User: The target is a bacterial HEPN domain-containing protein.

Target sequence: MEEKKKELALYRLKQAEETFDEAEFLLNGKKSPRAVINRIYYSMFYAVLALLIFEPYSSSKHSGVLSYFNVRFIKDGIFTTEMGEAINTAFEIRQRGDYKEYVELTSEQVEPFLEKTEKFIKEVKSYLQAKSLI

Starting minibinder: GEEELRNFFALAAVSVQTDAEQKGKSYGDDPEQVVAILRRDYLPVLGEEMYQEFLAFFRREMRKQVAEAAAQ

A model of the two together, with the target as the first chain:
């Protein structure tokens, strides 16, 4: 079972990296900022899914994932508050753009998230490696 | 153990919902697509025997959650 968890975590980290590459490709191609922020958010979200494989996490709700991450990993100081801000802000921007109203989102607003997302994935991977989980 | 299956179920359910959201779809009406996603993500990792156990558990938990929602 531990080997299976490791393999699944590596798969989720790969999804995070591939989704990040898509976000970078879309931004460099000057595509919709809304499409870019979607990829940015899901990239970080997949990295969190890799973390939660090794936690006593059991909520099937999307909001449960972010809540758990914010309490267990951000509030407790395992990861920086900047990482929490990155995923939470991306989530809020995505929610406004995806569900309710037209919101003008600019490339200048989403561009800083590329570096933050790349760092986010790297920090999650480093944490899992330091714990010998992957 | 059942606790590990519940963790896998929870994360799998969220990941199916995430896949649907990225594609602008709802998989609530397409159980074949849900199974396809689970097969893609979990069969290579779990192997056939454990994947079938997981899939059976996933289906049972989903039916239970639907029944609980309908009762409210």
């Amino acid at each position: 079972m531990e080997e299976k968890k490791k393999e699944l975590a590596l798969y989720r980290l790969k999804q995070a990296e591939e989704t990040f590459d898509e976000a970078e490709f879309l931004l460099n191609g000057k595509k919709s900022p809304r499409a870019v922020i979607n990829r940015i958010y899901y990239s970080m979200f997949y990295a969190v899914l890799a973390l939660l494989i090794f936690e006593p996490y059991s909520s099937s709700k999307h909001s449960g994932v972010l809540s758990y991450f914010n309490v267990r990993f951000i509030k407790d100081g395992i990861f920086t508050t900047e990482m929490g801000e990155a995923i939470n802000t991306a989530f809020e921007i995505r929610q406004r753009g995806d569900y309710k109203e037209y919101v003008e989102l600019t490339s200048e607003q989403v561009e800083p998230f590329l570096e933050k997302t790349e760092k986010f994935i790297k920090e999650v991977k480093s944490y899992l490696q330091a714990k010998s989980l992957i | 153990g059942e606790e590990e299956l519940r963790n896998f179920f929870a994360l799998a359910a969220v990941s199916v919902q995430t896949d649907a959201e990225q594609k602008g779809k709802s998989y609530g009406d397409d159980p074949e697509q849900v199974v396809a996603i689970l097969r893609r993500d979990y069969l290579p990792v779990l192997g056939e025997e454990m994947y079938q156990e997981f899939l059976a558990f996933f289906r049972r938990e989903m039916r239970k959650q639907v029944a609980e929602a309908a009762a409210q």

Expert: All structures and binding outcomes here come from computational prediction, not from measurement.

User: The first trial is E21D. In the binder's first helix, E21 hydrogen-bonds to target Y42 and forms a salt bridge with target R94. Is it true that shortening it leaves predicted binding unaffected?

Expert: Yes, essentially unaffected. D21 keeps the charge but only grazes those two residues, which suggests that these polar links contribute little. The starting design remains the parent.

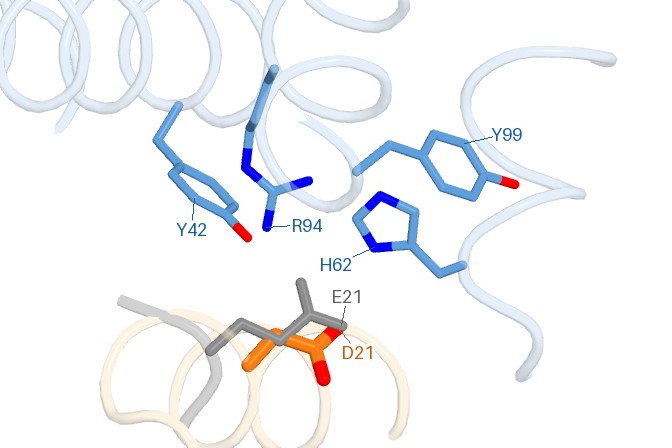
E21D beside target Y42, H62, R94 and Y99, with the old side chain gray, the new one orange and target residues blue. Only one of the repeated predictions is pictured each time, with dashes for its possible hydrogen bonds; the discussion ignores those that don't recur across predictions.

User: S15, also in helix 1, hydrogen-bonds to target R12. Does S15Q favour binding or disfavour it?

Expert: Neither, the prediction suggests. Glutamine keeps that bond and also rests against target R12 and L49, while binder N7 loses its bonds to the target backbone. Gains and losses may cancel, and the parent stays.

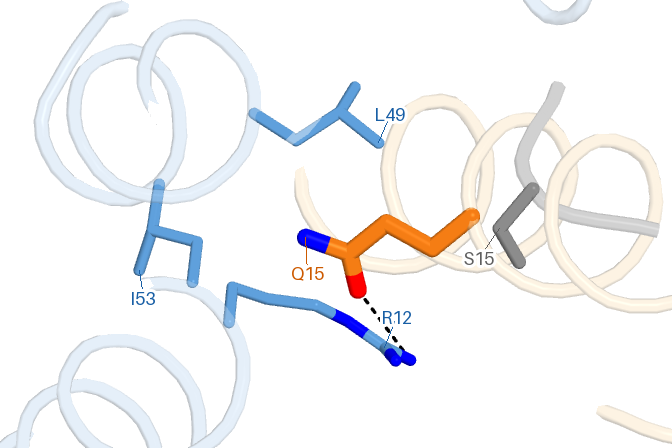
S15Q with target R12, L49 and I53.

User: L11 in helix 1 sits against target L52, I53 and Y57. Verdict on L11I?

Expert: Predicted to be beneficial, so this becomes the parent. I11 keeps those neighbours and adds target L49. Isoleucine is similarly hydrophobic but branches closer to the backbone, a shape that probably suits this nonpolar patch better.

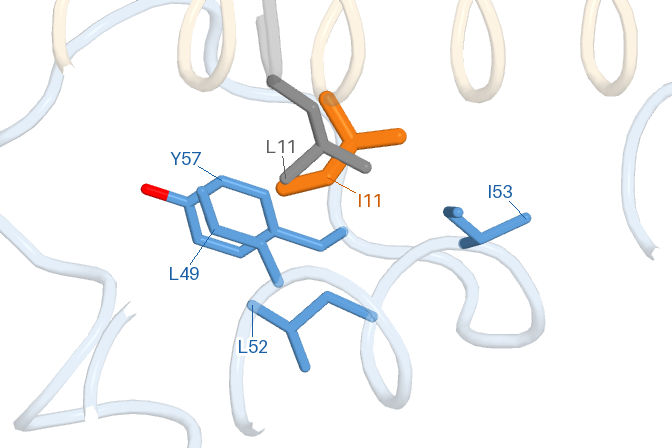
L11I among target L49, L52, I53 and Y57.

User: Next is E21D+Q22L+D41E. E21 still engages target Y42 and R94. Q22 hydrogen-bonds to target R39 and Y46 and leans on target Y42. D41, in helix 2, touches and hydrogen-bonds to target Y11. Would the binder bind better or worse?

Expert: Better, by prediction, and all three edits pass into the parent. D21 touches and hydrogen-bonds to target Y42. L22 lies against target R39, Y42 and Y46, with its backbone bonding to R39. E41 stays against target Y11, pairs with R12 and hydrogen-bonds to Q15.

Leucine plausibly suits the tyrosine rings, and glutamate carries its charge farther toward the arginine. E21D alone was neutral earlier, which points toward the other two edits, but neither is isolated.

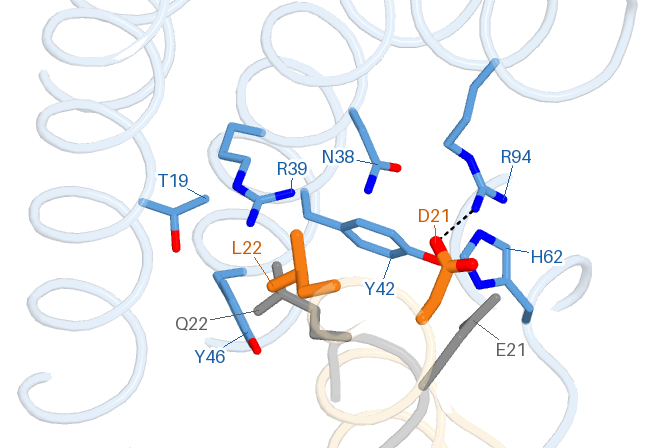
Q22L and E21D near target R39, Y42, Y46 and R94.

User: F8 in helix 1 rests on target M1, K5 and L8. Would F8D tighten or loosen the grip?

Expert: Neither, likely, as predicted binding is about the same. D8 gives up the ring's packing and forms a salt bridge with target K4. This lysine-rich end of the target seems to accept either arrangement. The parent keeps F8.

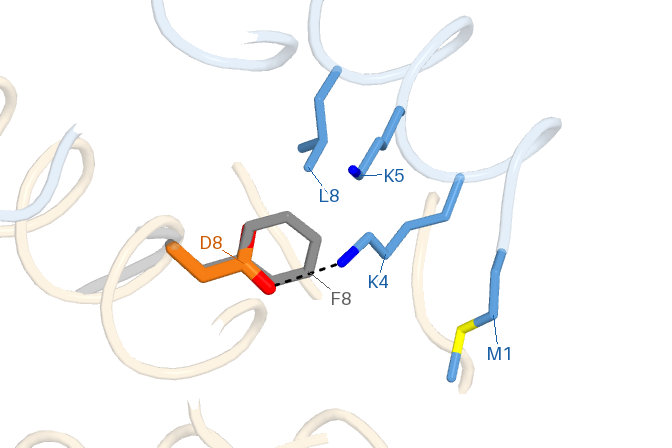
F8D with target M1, K4, K5 and L8.

User: Now N7E+L38A+Y42F. N7 in helix 1 hydrogen-bonds to the backbone of target L52, E55 and Y57. In helix 2, L38 has no lasting target contact, while binder Y42 touches target L8 and hydrogen-bonds to R12. Is it true that predicted binding would be unaffected?

Expert: No, it would drop, so the parent stands. E7 lies against target P56 and S58 without the backbone bonds, and A38 stays off the interface. F42 still meets target L8 but lacks the hydroxyl to bond with R12. Lost hydrogen bonds or weaker packing within the binder could be responsible, and the edits cannot be separated.

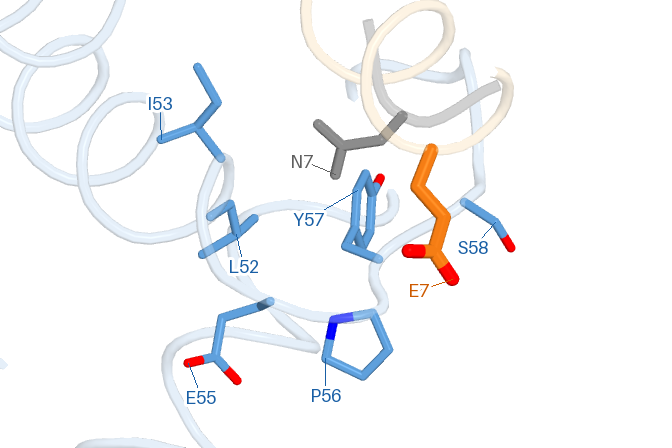
N7E beside target L52, I53 and the E55 to S58 loop.

User: T18 in helix 1 nestles against target Y42 and Y46. Does T18Y favour binding or disfavour it?

Expert: It strongly disfavours it in the prediction and is discarded. Y18 touches target Y42, F45 and H62, but binder D21 loses its packing against target Y42, and L22 comes away from target Y46. The ring is probably too bulky to let its neighbours settle.

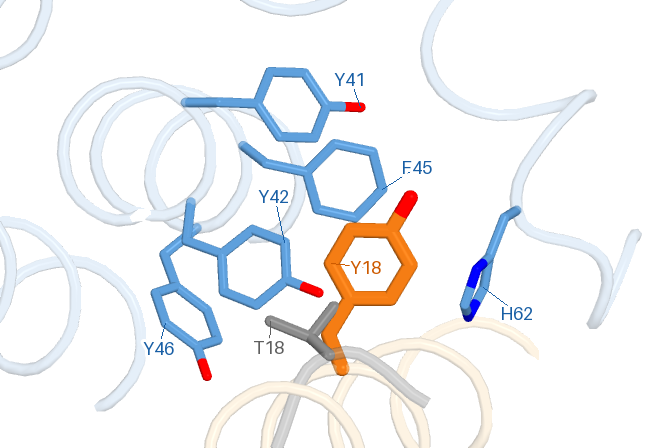
T18Y among target Y41, Y42, F45, Y46 and H62.

User: L46 in helix 2 only brushes target K4. Verdict on L46V?

Expert: Detrimental, as modelled, so L46 stays. V46 makes fuller contact with target K4, yet the bond from binder V45's backbone to K4 disappears, as does that from binder Q65 to target S60. Valine is less comfortable in a helix and may shift the binder's own packing.

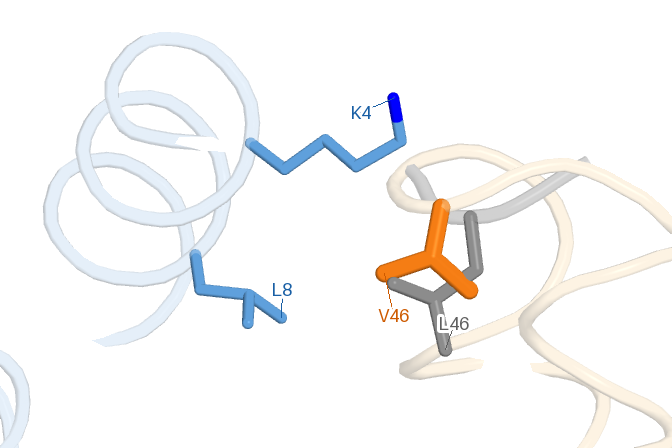
L46V near target K4 and L8.

User: N7 in the parent still hydrogen-bonds to the backbone of target L52, E55 and Y57. Would the binder bind better or worse after N7Q?

Expert: Better, in the prediction, making this the new parent. Q7 exchanges those bonds for packing along target P56, Y57 and S58. Binder I11 regains target Y57, and Q17 bonds to the backbone of target S60. The longer neutral side chain may seat the helix better along this loop. E7 made similar contacts in a poorer design, but it was charged and came with other edits.

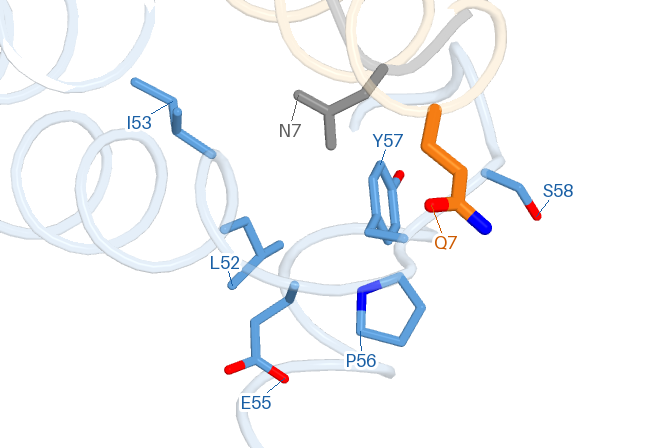
N7Q beside target L52, I53 and the E55 to S58 loop.

User: E41 now hydrogen-bonds to target Y11 and forms a salt bridge with R12. Would E41Y tighten or loosen the grip?

Expert: It is predicted to loosen it greatly and is not kept. No reliable bound arrangement emerges, so there are no new contacts to describe. Removing the arginine's charged partner and adding a large ring are both plausible causes.

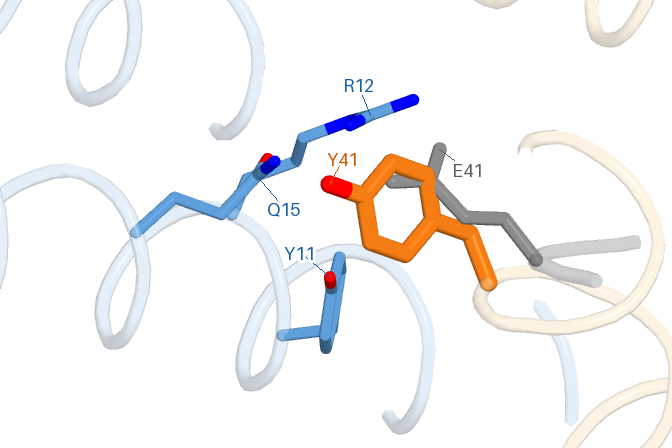
E41Y with target Y11, R12 and Q15.

User: L22 lies against target R39, Y42 and Y46. Is it true that L22A would leave predicted binding unaffected?

Expert: No, it would fall sharply, so L22 stays. A22 reaches only target Y42, and farther along the helix, binder Q7 loses its packing on the target loop. A methyl group is probably too small to cover this patch.

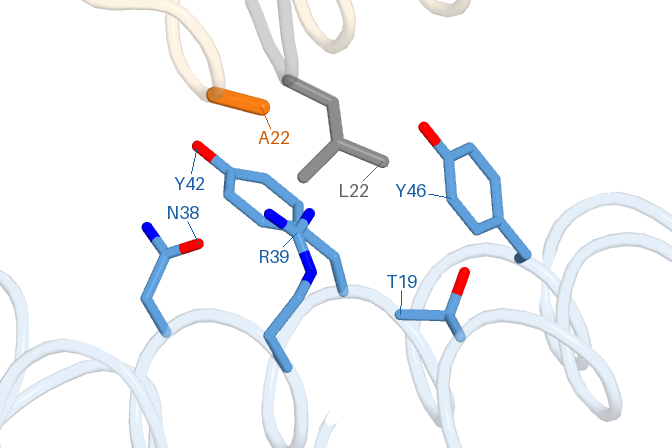
L22A near target R39, Y42 and Y46.

User: Q17 in helix 1 hydrogen-bonds to the backbone of target S60. Does Q17S favour binding or disfavour it?

Expert: It disfavours predicted binding by a wide margin, and the parent is unchanged. S17 holds no steady contact with the target, and binder Q7 again loses its loop packing. Serine can make hydrogen bonds but seems too short to span this gap.

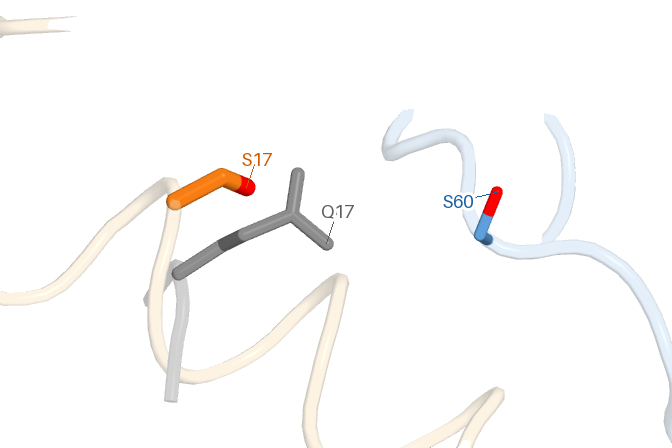
Q17S with target S60.

User: Take Q7M+F8L+L22F, all in helix 1. Q7 lines target P56, Y57 and S58; F8 covers target M1, K5 and L8; and L22 meets target R39, Y42 and Y46. Verdict?

Expert: Predicted to be highly detrimental, and none is carried forward. The binder cannot be placed with confidence, so contacts offer no explanation. Position 8 tolerated aspartate earlier, which casts some suspicion on the lost amide at 7 or the added bulk at 22, but no edit can be singled out.

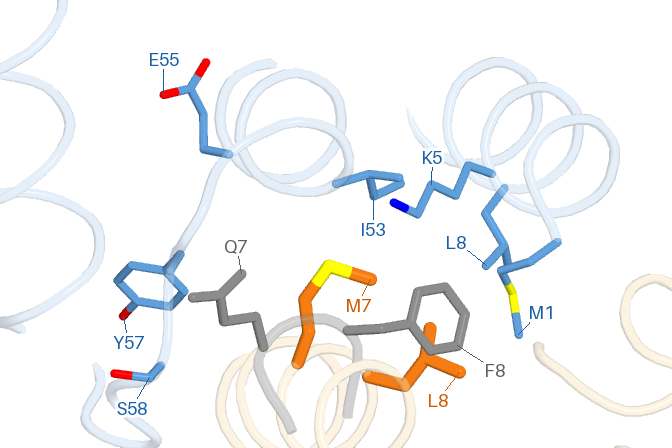
Q7M and F8L near target M1, K5, L8, I53, Y57 and S58.

User: Binder Y42 rests on target L8 and hydrogen-bonds to R12. Would the binder bind better or worse after Y42L?

Expert: Much worse, according to the prediction, so tyrosine stays. L42 still touches target L8 but cannot bond to R12, and binder Q7 loses its loop packing. The earlier design containing Y42F lost that same bond and also fared worse. The hydroxyl may therefore matter, although leucine removes the ring as well.

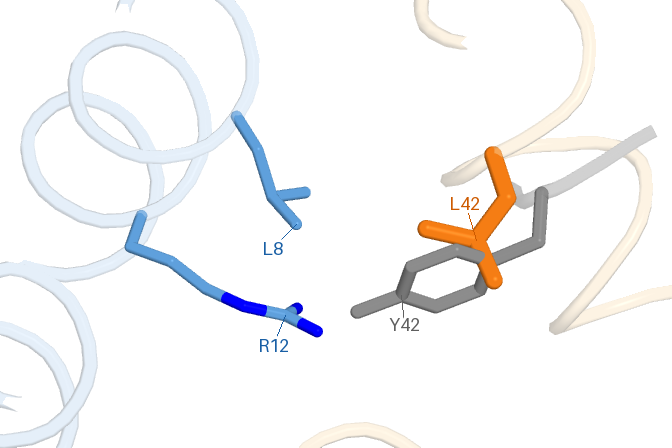
Binder Y42L with target L8 and R12.

User: E68 in helix 3 forms a salt bridge with target K61. Would E68D tighten or loosen the grip?

Expert: Neither, likely, since modelled binding hardly changes. The shorter D68 has no persistent target contact, so this bridge appears dispensable. The parent keeps E68.

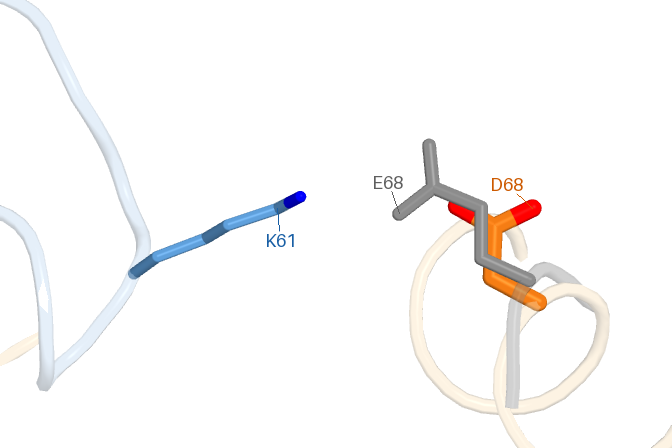
E68D with target K61.

User: Consider L46D+E61L+E68Q. L46 grazes target K4. In helix 3, E61 touches and hydrogen-bonds to target S60, and E68 pairs with target K61. Is it true that predicted binding would be unaffected?

Expert: No, it would drop steeply, with no dependable binding position, and the parent is retained. Aspartate at 46 could disturb the binder's fold, and leucine at 61 cannot make the side-chain bond to target S60. Losing the bridge at 68 cost little before, but blame cannot be assigned within this combination.

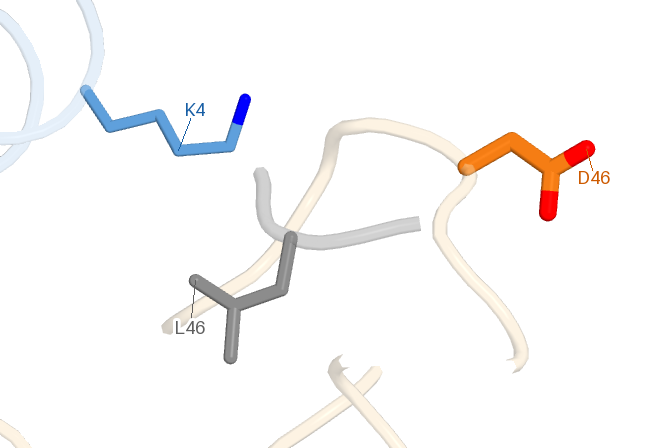
L46D near target K4, with the variant overlaid on the parent's pose.

User: Which design is best overall?

Expert: The parent carrying N7Q+L11I+E21D+Q22L+D41E. It is predicted to bind far better than the starting design, with a confidently modelled interface.

Final sequence: GEEELRQFFAIAAVSVQTDADLKGKSYGDDPEQVVAILRREYLPVLGEEMYQEFLAFFRREMRKQVAEAAAQ

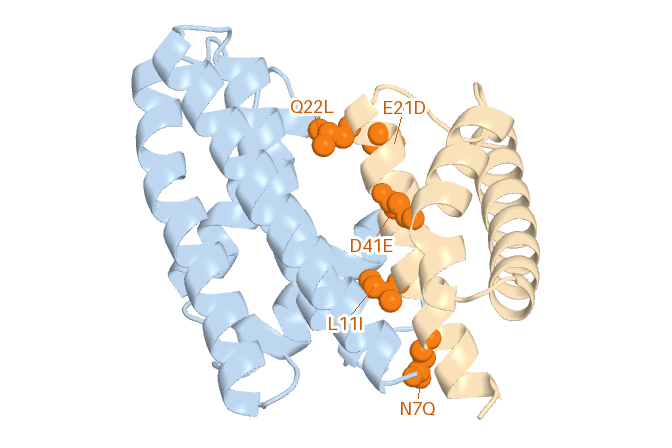
The whole final complex, with the target pale blue, the binder pale orange and side chains that differ from the start shown as orange spheres.

User: What does this target want from a binder?

Expert: The predictions favour closely fitted side chains along helix 1. That means isoleucine at 11 against target L49, L52, I53 and Y57, a compact residue such as threonine at 18, and leucine at 22 across target R39, Y42 and Y46. Glutamines at 7 and 17 suit the target loop from P56 to S60, apparently through their reach.

In helix 2, they favour glutamate at 41 and tyrosine at 42, both engaging target R12, and leucine at 46 despite its slight contact. Positions 8, 15, 21 and 68 look more forgiving, each tolerating the substitution tried there alone.

The predictions argue against tyrosine at 18 or 41, shrinking 17 or 22, leucine at 42 and valine at 46. An added contact is not enough in itself, since it can come at the expense of the fit elsewhere.